Designing a nanobody against a bacterial DUF503 protein

How do you grip a surface where exposed backbone, small greasy patches and charges of both signs lie side by side? That is the problem posed by our target, a bacterial DUF503 domain-containing protein. At this site, a strand alternates valines with charged residues, and a neighboring helix presents a glutamine, an arginine and several carboxylates. Any polar group that a binder covers gives up water and needs something in return.

Here is the target: MVVASQTWELSLHGCASLKQKRSVIRSLRDRLRSKFNVSVAETGLQDVHARALLTIAVVSSDGRLVQSVLDKADRLVEEHGVATIVRVDREVY

And here is the starting nanobody: QVQLQESGGGLVQAGGSLRLSCTASGRTAAIYQMGWFRQAPGKDREFVAAIRWSGGYTDNAGSVKGRFTISRDNAKNTVYLQMNSLKPEDTAVYYCAATNRNSYYDPEEYKYWGQGTQVTVSS

Every structure and every change in binding we discuss comes from a computer model's assessment of the interface, with nothing measured. Residues are numbered sequentially along each chain, without an antibody scheme.

At the start, the nanobody's CDR1 spans the target's helix and strand, CDR2 faces the helix, and CDR3 runs along the strand. Substitutions are always in the nanobody, and each variant is built on the running best, initially this design, and compared with it.

We begin in CDR3 with Asn100→Tyr and Asn102→Phe. Both asparagines hydrogen-bond to the target's backbone, Asn100 at Arg90 and Asn102 at Val86 and Val88. Predicted binding is far weaker, and the model cannot place the nanobody with confidence. Bulky rings probably fit poorly where small amides meet the strand, though either substitution could be responsible.

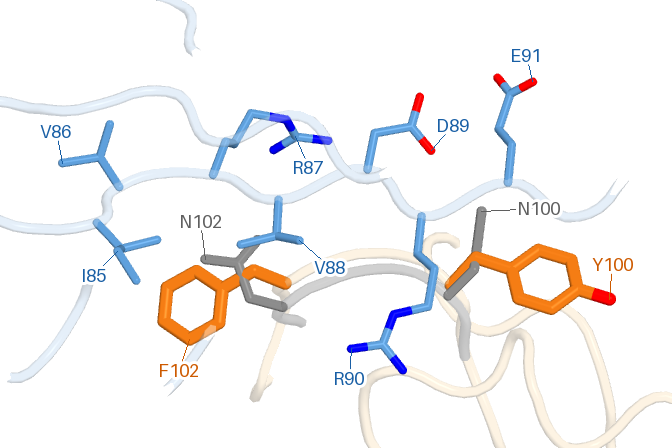
Asn100→Tyr and Asn102→Phe along target Ile85 to Glu91, with old side chains in gray, new ones in orange and target residues in blue. Throughout, dashed lines are the polar contacts of just the one model drawn; the description keeps to bonds found in a majority of the models.

In CDR2, Ser54→Ala takes the hydroxyl off a residue resting against Asp71 and Arg75 of the target helix. Predicted affinity is about the same, so the serine stays. Of those two partners, alanine keeps only Asp71. Elsewhere, the nanobody's Trp53 leaves target Gln67, while its Glu109 gains a salt bridge to target Arg87. The hydroxyl seems dispensable in this setting.

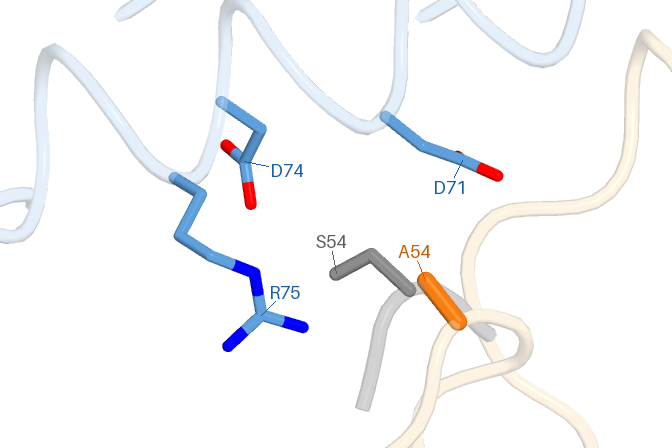
Ser54→Ala beside target Asp71, Asp74 and Arg75.

Now consider Thr28→His with Arg52→Glu. The CDR1 threonine hydrogen-bonds to target Gln67, and the CDR2 arginine forms a salt bridge with target Glu78. Predicted affinity falls sharply, and no reliable pose emerges. Turning an attractive pair into two facing carboxylates is the obvious suspect, although the histidine may contribute.

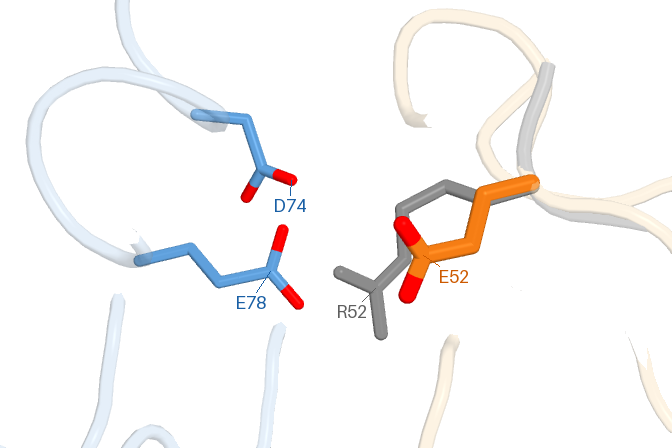
Arg52→Glu near target Asp74 and Glu78, with the variant laid onto the earlier pose.

The next variant combines Gly56→Ser, at a CDR2 position that only grazes target Arg75, with Asn102→Leu, at an amide bonded to the target strand. Predicted binding hardly moves, and neither is kept. The serine remains peripheral, while leucine lies against target Val86, Arg87 and Val88 and makes a main-chain hydrogen bond with Val88. Nonpolar contact may be making up for the missing amide.

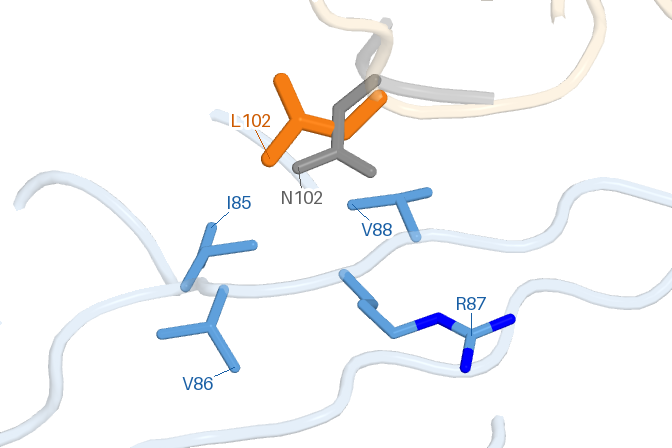
Asn102→Leu beside target Ile85, Val86, Arg87 and Val88.

What about Ala29→Ile? This CDR1 alanine sits against target Gln67, and its backbone hydrogen-bonds to target Arg90. The predicted loss is large, leaving no trustworthy placement for the nanobody. Here a single substitution is responsible, and the likely explanation is space: a methyl group fits beside the helix where a branched chain does not.

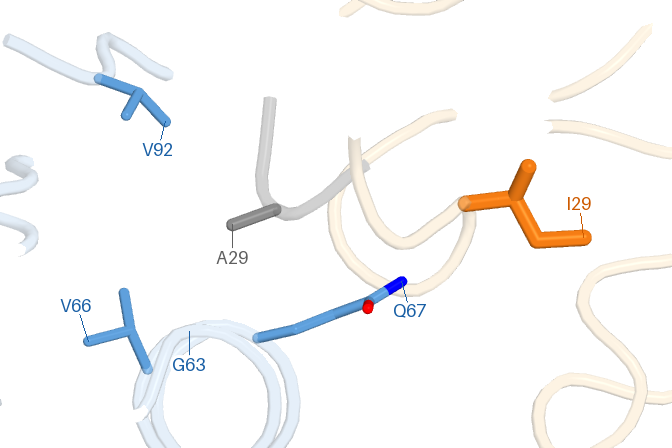
Ala29→Ile among target Gly63, Val66, Gln67 and Val92, with the variant overlaid on the earlier pose.

Back in CDR2, we pair Ser54→Asn with Gly55→Asp. The serine contacts target Asp71 and Arg75, and the glycine just brushes that arginine. Predicted affinity decreases greatly. Yet the asparagine keeps both neighbors and adds a hydrogen bond to target Asp74, and the aspartate forms a salt bridge with Arg75. That aspartate also lands close to target Glu78, so repulsion may outweigh the new bonds.

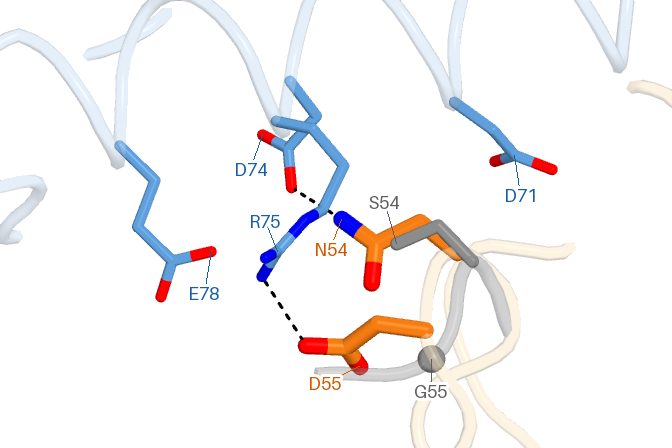
Ser54→Asn and Gly55→Asp with target Asp71, Asp74, Arg75 and Glu78.

Ser54→Asp alone changes the same serine, next to target Asp71 and Arg75. Predicted binding is much weaker, and the model settles on no dependable arrangement. With target Asp71 and Asp74 both nearby, one arginine is probably not enough to make another carboxylate welcome.

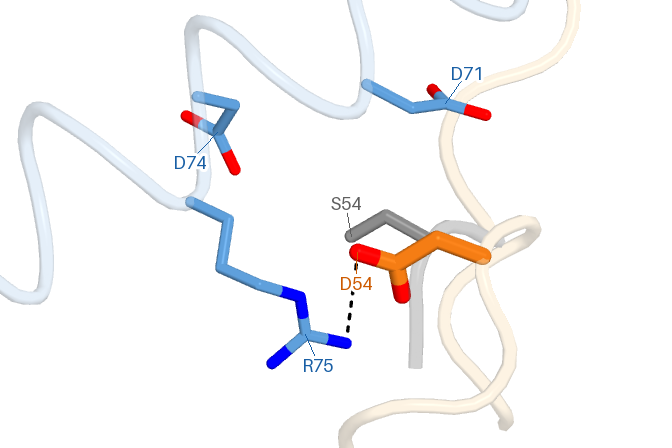
Ser54→Asp with target Asp71, Asp74 and Arg75.

In CDR3, take Asn100→Lys with Arg101→Tyr. The asparagine bonds to the backbone of target Arg90 through both its main chain and its side chain, and the arginine pairs with target Asp89. Predicted affinity falls. Lysine keeps the main-chain bond and forms salt bridges with target Asp89 and Glu91, tyrosine leans on target Arg87 and Asp89, and the nanobody's Glu109 pairs with Arg87. Salt bridges near water often yield little, and these may not repay the loss of the amide's bond and the original ion pair.

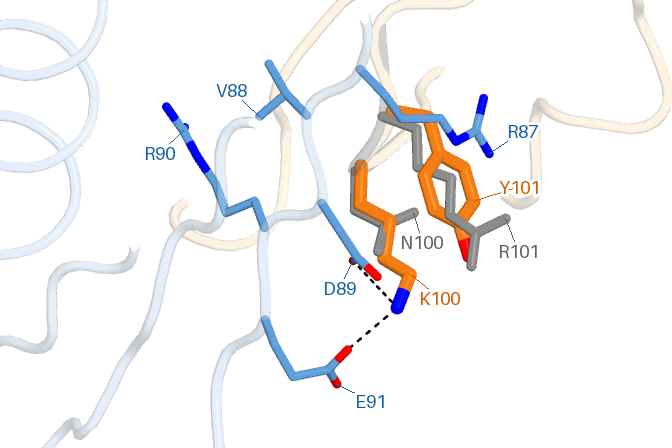
Asn100→Lys and Arg101→Tyr along target Arg87 to Glu91.

Next come Arg27→Ile and Ser54→Tyr. The CDR1 arginine lies against target Val92 and hydrogen-bonds to the backbone of target Tyr93, while the serine faces the helix. Predicted binding is essentially unchanged, and the starting design remains the running best. Isoleucine still covers Val92 and tyrosine contacts target Asp71 and Arg75, though the nanobody's Trp53 loses touch with target Gln67. Position 54 can apparently hold a large neutral group, which suggests that aspartate's trouble is its charge.

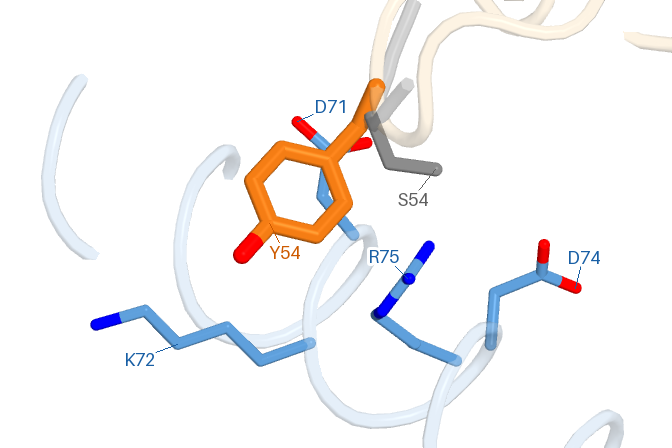
Ser54→Tyr beside target Asp71, Lys72, Asp74 and Arg75.

Now Ser54→Tyr, at that helix-facing serine, is joined by Tyr32→Glu. The original CDR1 tyrosine touches target Gln6, Asp74 and Val88 and hydrogen-bonds to Asp74. The result is a predicted loss. The nanobody adopts a different pose, with the glutamate pairing with target Arg90 and touching Val92, and the new tyrosine against target Gly63, Arg64 and Gln67. Since the previous variant tolerates tyrosine at 54, the likelier cause is trading the ring at 32 for an acid near Asp74.

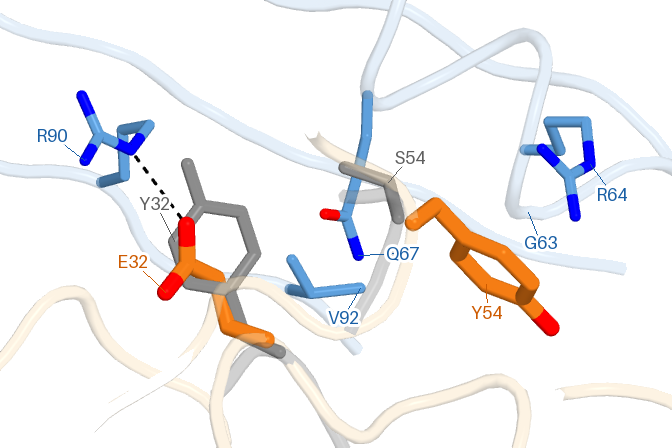
Tyr32→Glu and Ser54→Tyr with target Gly63, Arg64, Gln67, Arg90 and Val92, the old binder laid onto the new pose.

Ala30→Val enlarges a CDR1 residue that touches target Val92. Predicted affinity holds roughly level, and we keep the alanine. Valine meets the same partner, so its extra methyl groups seem to find room without finding anything useful to do.

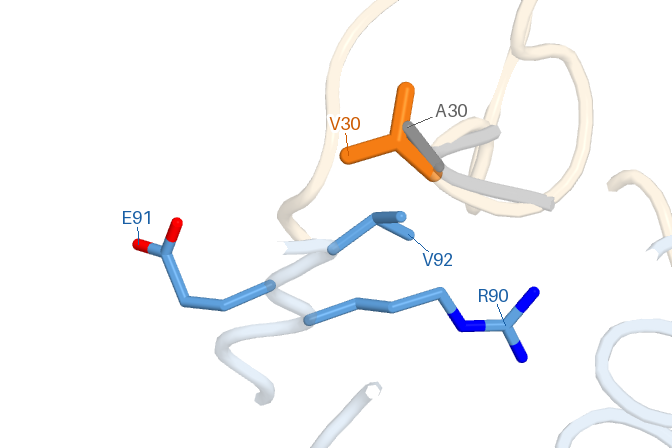
Ala30→Val beside target Arg90, Glu91 and Val92.

Trp53→Phe shrinks a CDR2 ring that rests on target Gln67. Predicted binding is stronger, and this variant becomes the running best. Phenylalanine itself only skims target Gln67 and Asp71, but its neighbor Ser54 now contacts target Asp74 and hydrogen-bonds to it. The benefit may therefore be indirect, with a smaller side chain letting the loop settle against the helix.

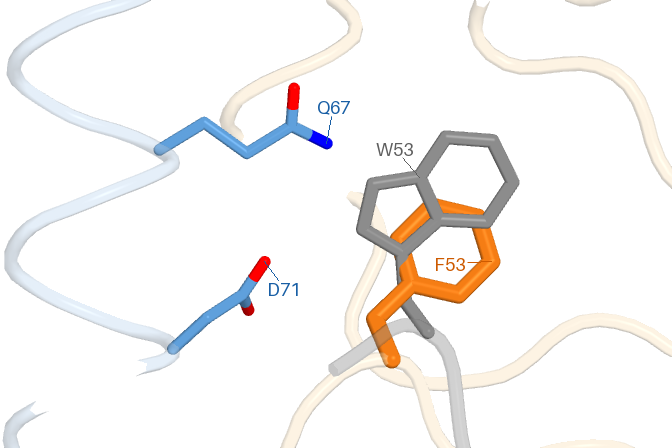
Trp53→Phe near target Gln67 and Asp71.

With Phe53 carried forward, we try Ala29→Ser and Ala30→Phe, at alanines touching target Gln67 and Val92 respectively. Predicted affinity decreases. Serine finds a hydrogen bond to the backbone of target Gly63, but phenylalanine makes only glancing contact with target Arg90 and Val92, and Asn77 in the nanobody framework loses a hydrogen bond to Gln67. Either substitution may be disturbing the seating of CDR1.

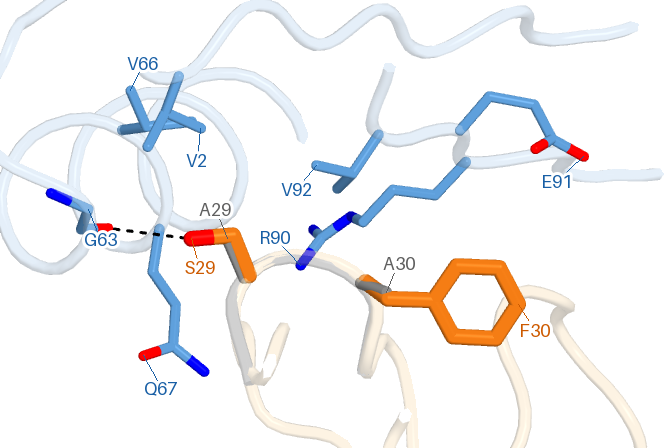
Ala29→Ser and Ala30→Phe among target residues including Gly63, Gln67, Arg90 and Val92.

Tyr32→Phe removes just a hydroxyl, from a residue that in the running best lies against target Asp74 and Val88 and hydrogen-bonds to Asp74. Predicted binding is weaker. The ring keeps both contacts, and the nanobody's Ser54 regains contact with target Arg75, but the tyrosine's hydrogen bond is gone. That is fairly clean evidence that the model values a donor for this carboxylate.

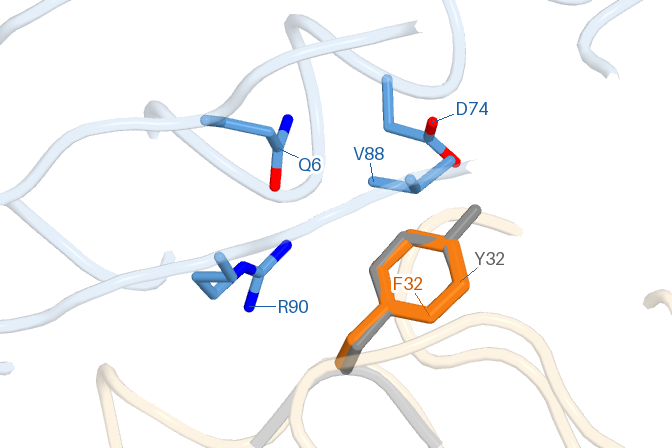
Tyr32→Phe with target Gln6, Asp74, Val88 and Arg90.

We return to Ser54→Asp in a new setting, where the serine touches target Asp71 and hydrogen-bonds to target Asp74. Predicted affinity falls steeply, with no convincing pose. Aspartate would replace a donor with a negative charge beside two acids, so repulsion is again the likely reason.

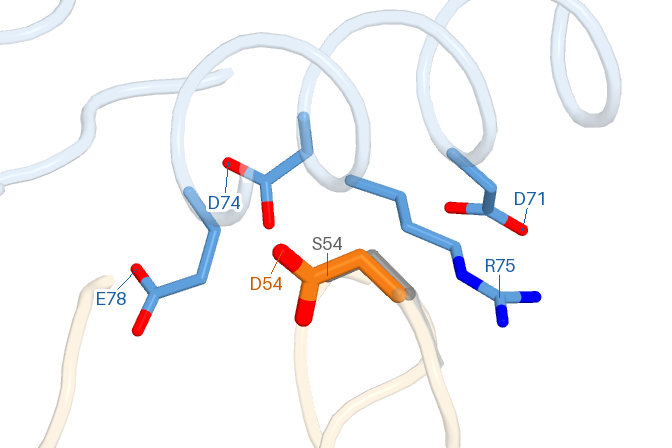
Ser54→Asp near target Asp71, Asp74, Arg75 and Glu78, with the variant superimposed on the earlier pose.

Another variant joins Ala29→Leu to Arg52→Phe, changing the alanine against target Gln67 and the arginine paired with target Glu78. There is a large predicted loss, and the nanobody's position becomes uncertain. Leucine may crowd the helix, as isoleucine seems to, and phenylalanine cannot form the salt bridge. We cannot separate the two effects.

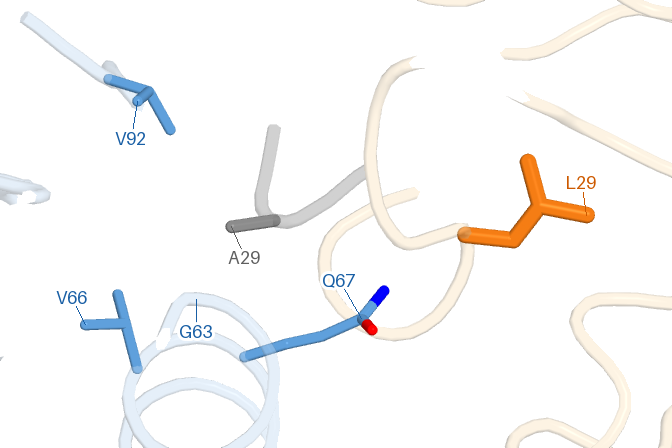
Ala29→Leu among target Gly63, Val66, Gln67 and Val92, with the variant placed on the earlier pose.

Now take Arg27→Met with Phe53→Leu. In the running best, the arginine hydrogen-bonds to the backbone of target Val92, and the phenylalanine lightly touches target Gln67 and Asp71. Predicted affinity rises, and both substitutions enter the running best. Methionine lies against Val92, while leucine scarcely reaches Asp71. The nanobody's Thr28 now bonds to Gln67 through its side chain instead of its backbone, and its Tyr32 regains contact with target Gln6. A flexible nonpolar chain plausibly suits the valine, and less bulk at 53 may help the loops settle, but neither substitution can claim the gain alone.

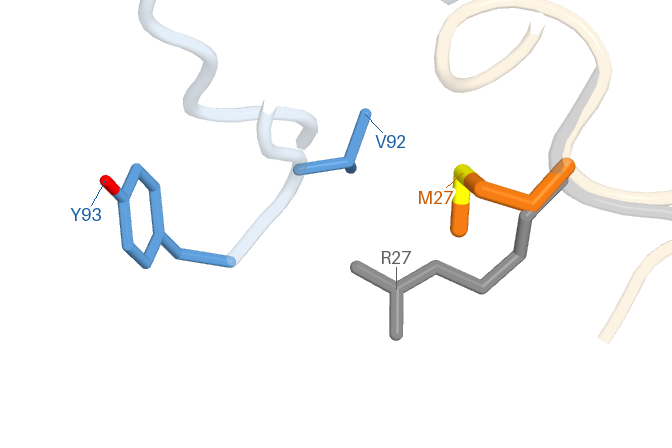
Arg27→Met beside target Val92 and Tyr93.

On that design, Thr28→Gly removes the side chain that hydrogen-bonds to target Gln67. Predicted binding is weaker. Glycine still reaches Gln67 through its backbone, but that bond may be a poorer substitute, and glycine's flexibility may loosen the loop.

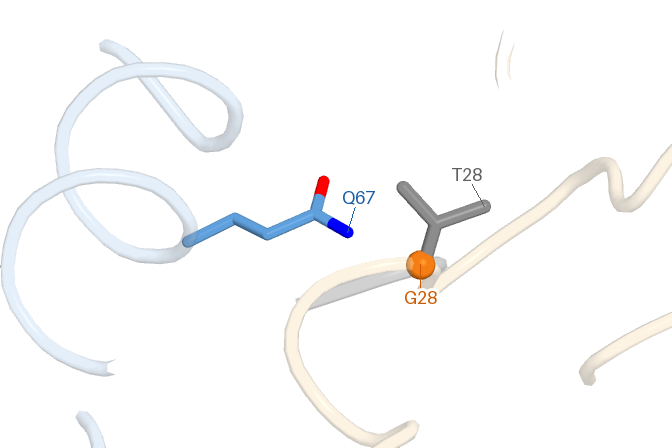
Thr28→Gly next to target Gln67.

Ile31→Val with Asn100→Gln shortens one side chain by a carbon and lengthens another. The CDR1 isoleucine's backbone bonds to target Arg90, while the asparagine holds Arg90's backbone and, in the running best, also hydrogen-bonds to target Asp89 and Glu91. Predicted affinity decreases. The bonds to Arg90 survive, but those to Asp89 and Glu91 disappear, and the nanobody's Tyr32 trades contact with target Gln6 for Arg90. The longer amide may be out of register, though the valine could share the blame.

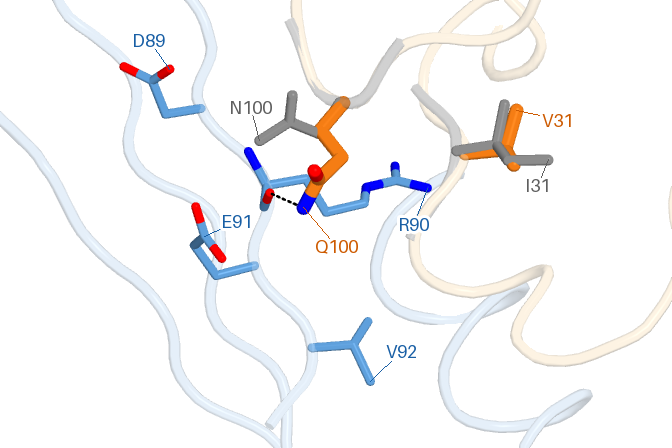
Asn100→Gln and Ile31→Val along target Asp89, Arg90, Glu91 and Val92.

The best design overall therefore carries Arg27→Met and Trp53→Leu, the latter reached by way of phenylalanine. Its modelled interface is confident, and its predicted binding is stronger than that of the start.

Its sequence is: QVQLQESGGGLVQAGGSLRLSCTASGMTAAIYQMGWFRQAPGKDREFVAAIRLSGGYTDNAGSVKGRFTISRDNAKNTVYLQMNSLKPEDTAVYYCAATNRNSYYDPEEYKYWGQGTQVTVSS

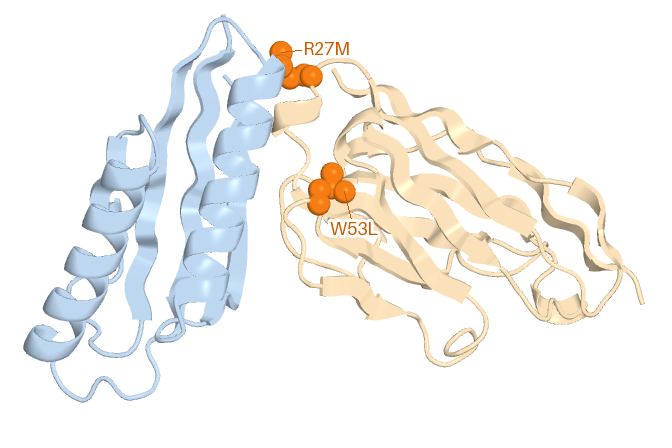
The final complex, with the target in pale blue, the nanobody in pale orange and the side chains that differ from the start as orange spheres.

So what does this target want from a binder? Along its strand, the predictions favor a CDR3 that satisfies the backbone: Asn100 at target Arg90, Arg101 paired with target Asp89, and Asn102 at target Val86 and Val88, where leucine also seems acceptable. At its helix, they favor partners for the polar side chains: Tyr32, hydroxyl included, for target Asp74, Thr28 for target Gln67 and, judging from paired substitutions only, Arg52 for target Glu78.

Around that core, they favor a tiny Ala29, a neutral residue such as serine at 54, and something smaller than tryptophan at 53, with nonpolar Met27 and Ala30 covering target Val92. They argue against bulk at 29, against replacing both CDR3 asparagines with rings, and especially against negative charge in CDR2, since every variant that puts an acid in this loop, opposite the helix's carboxylates, suffers a large predicted loss.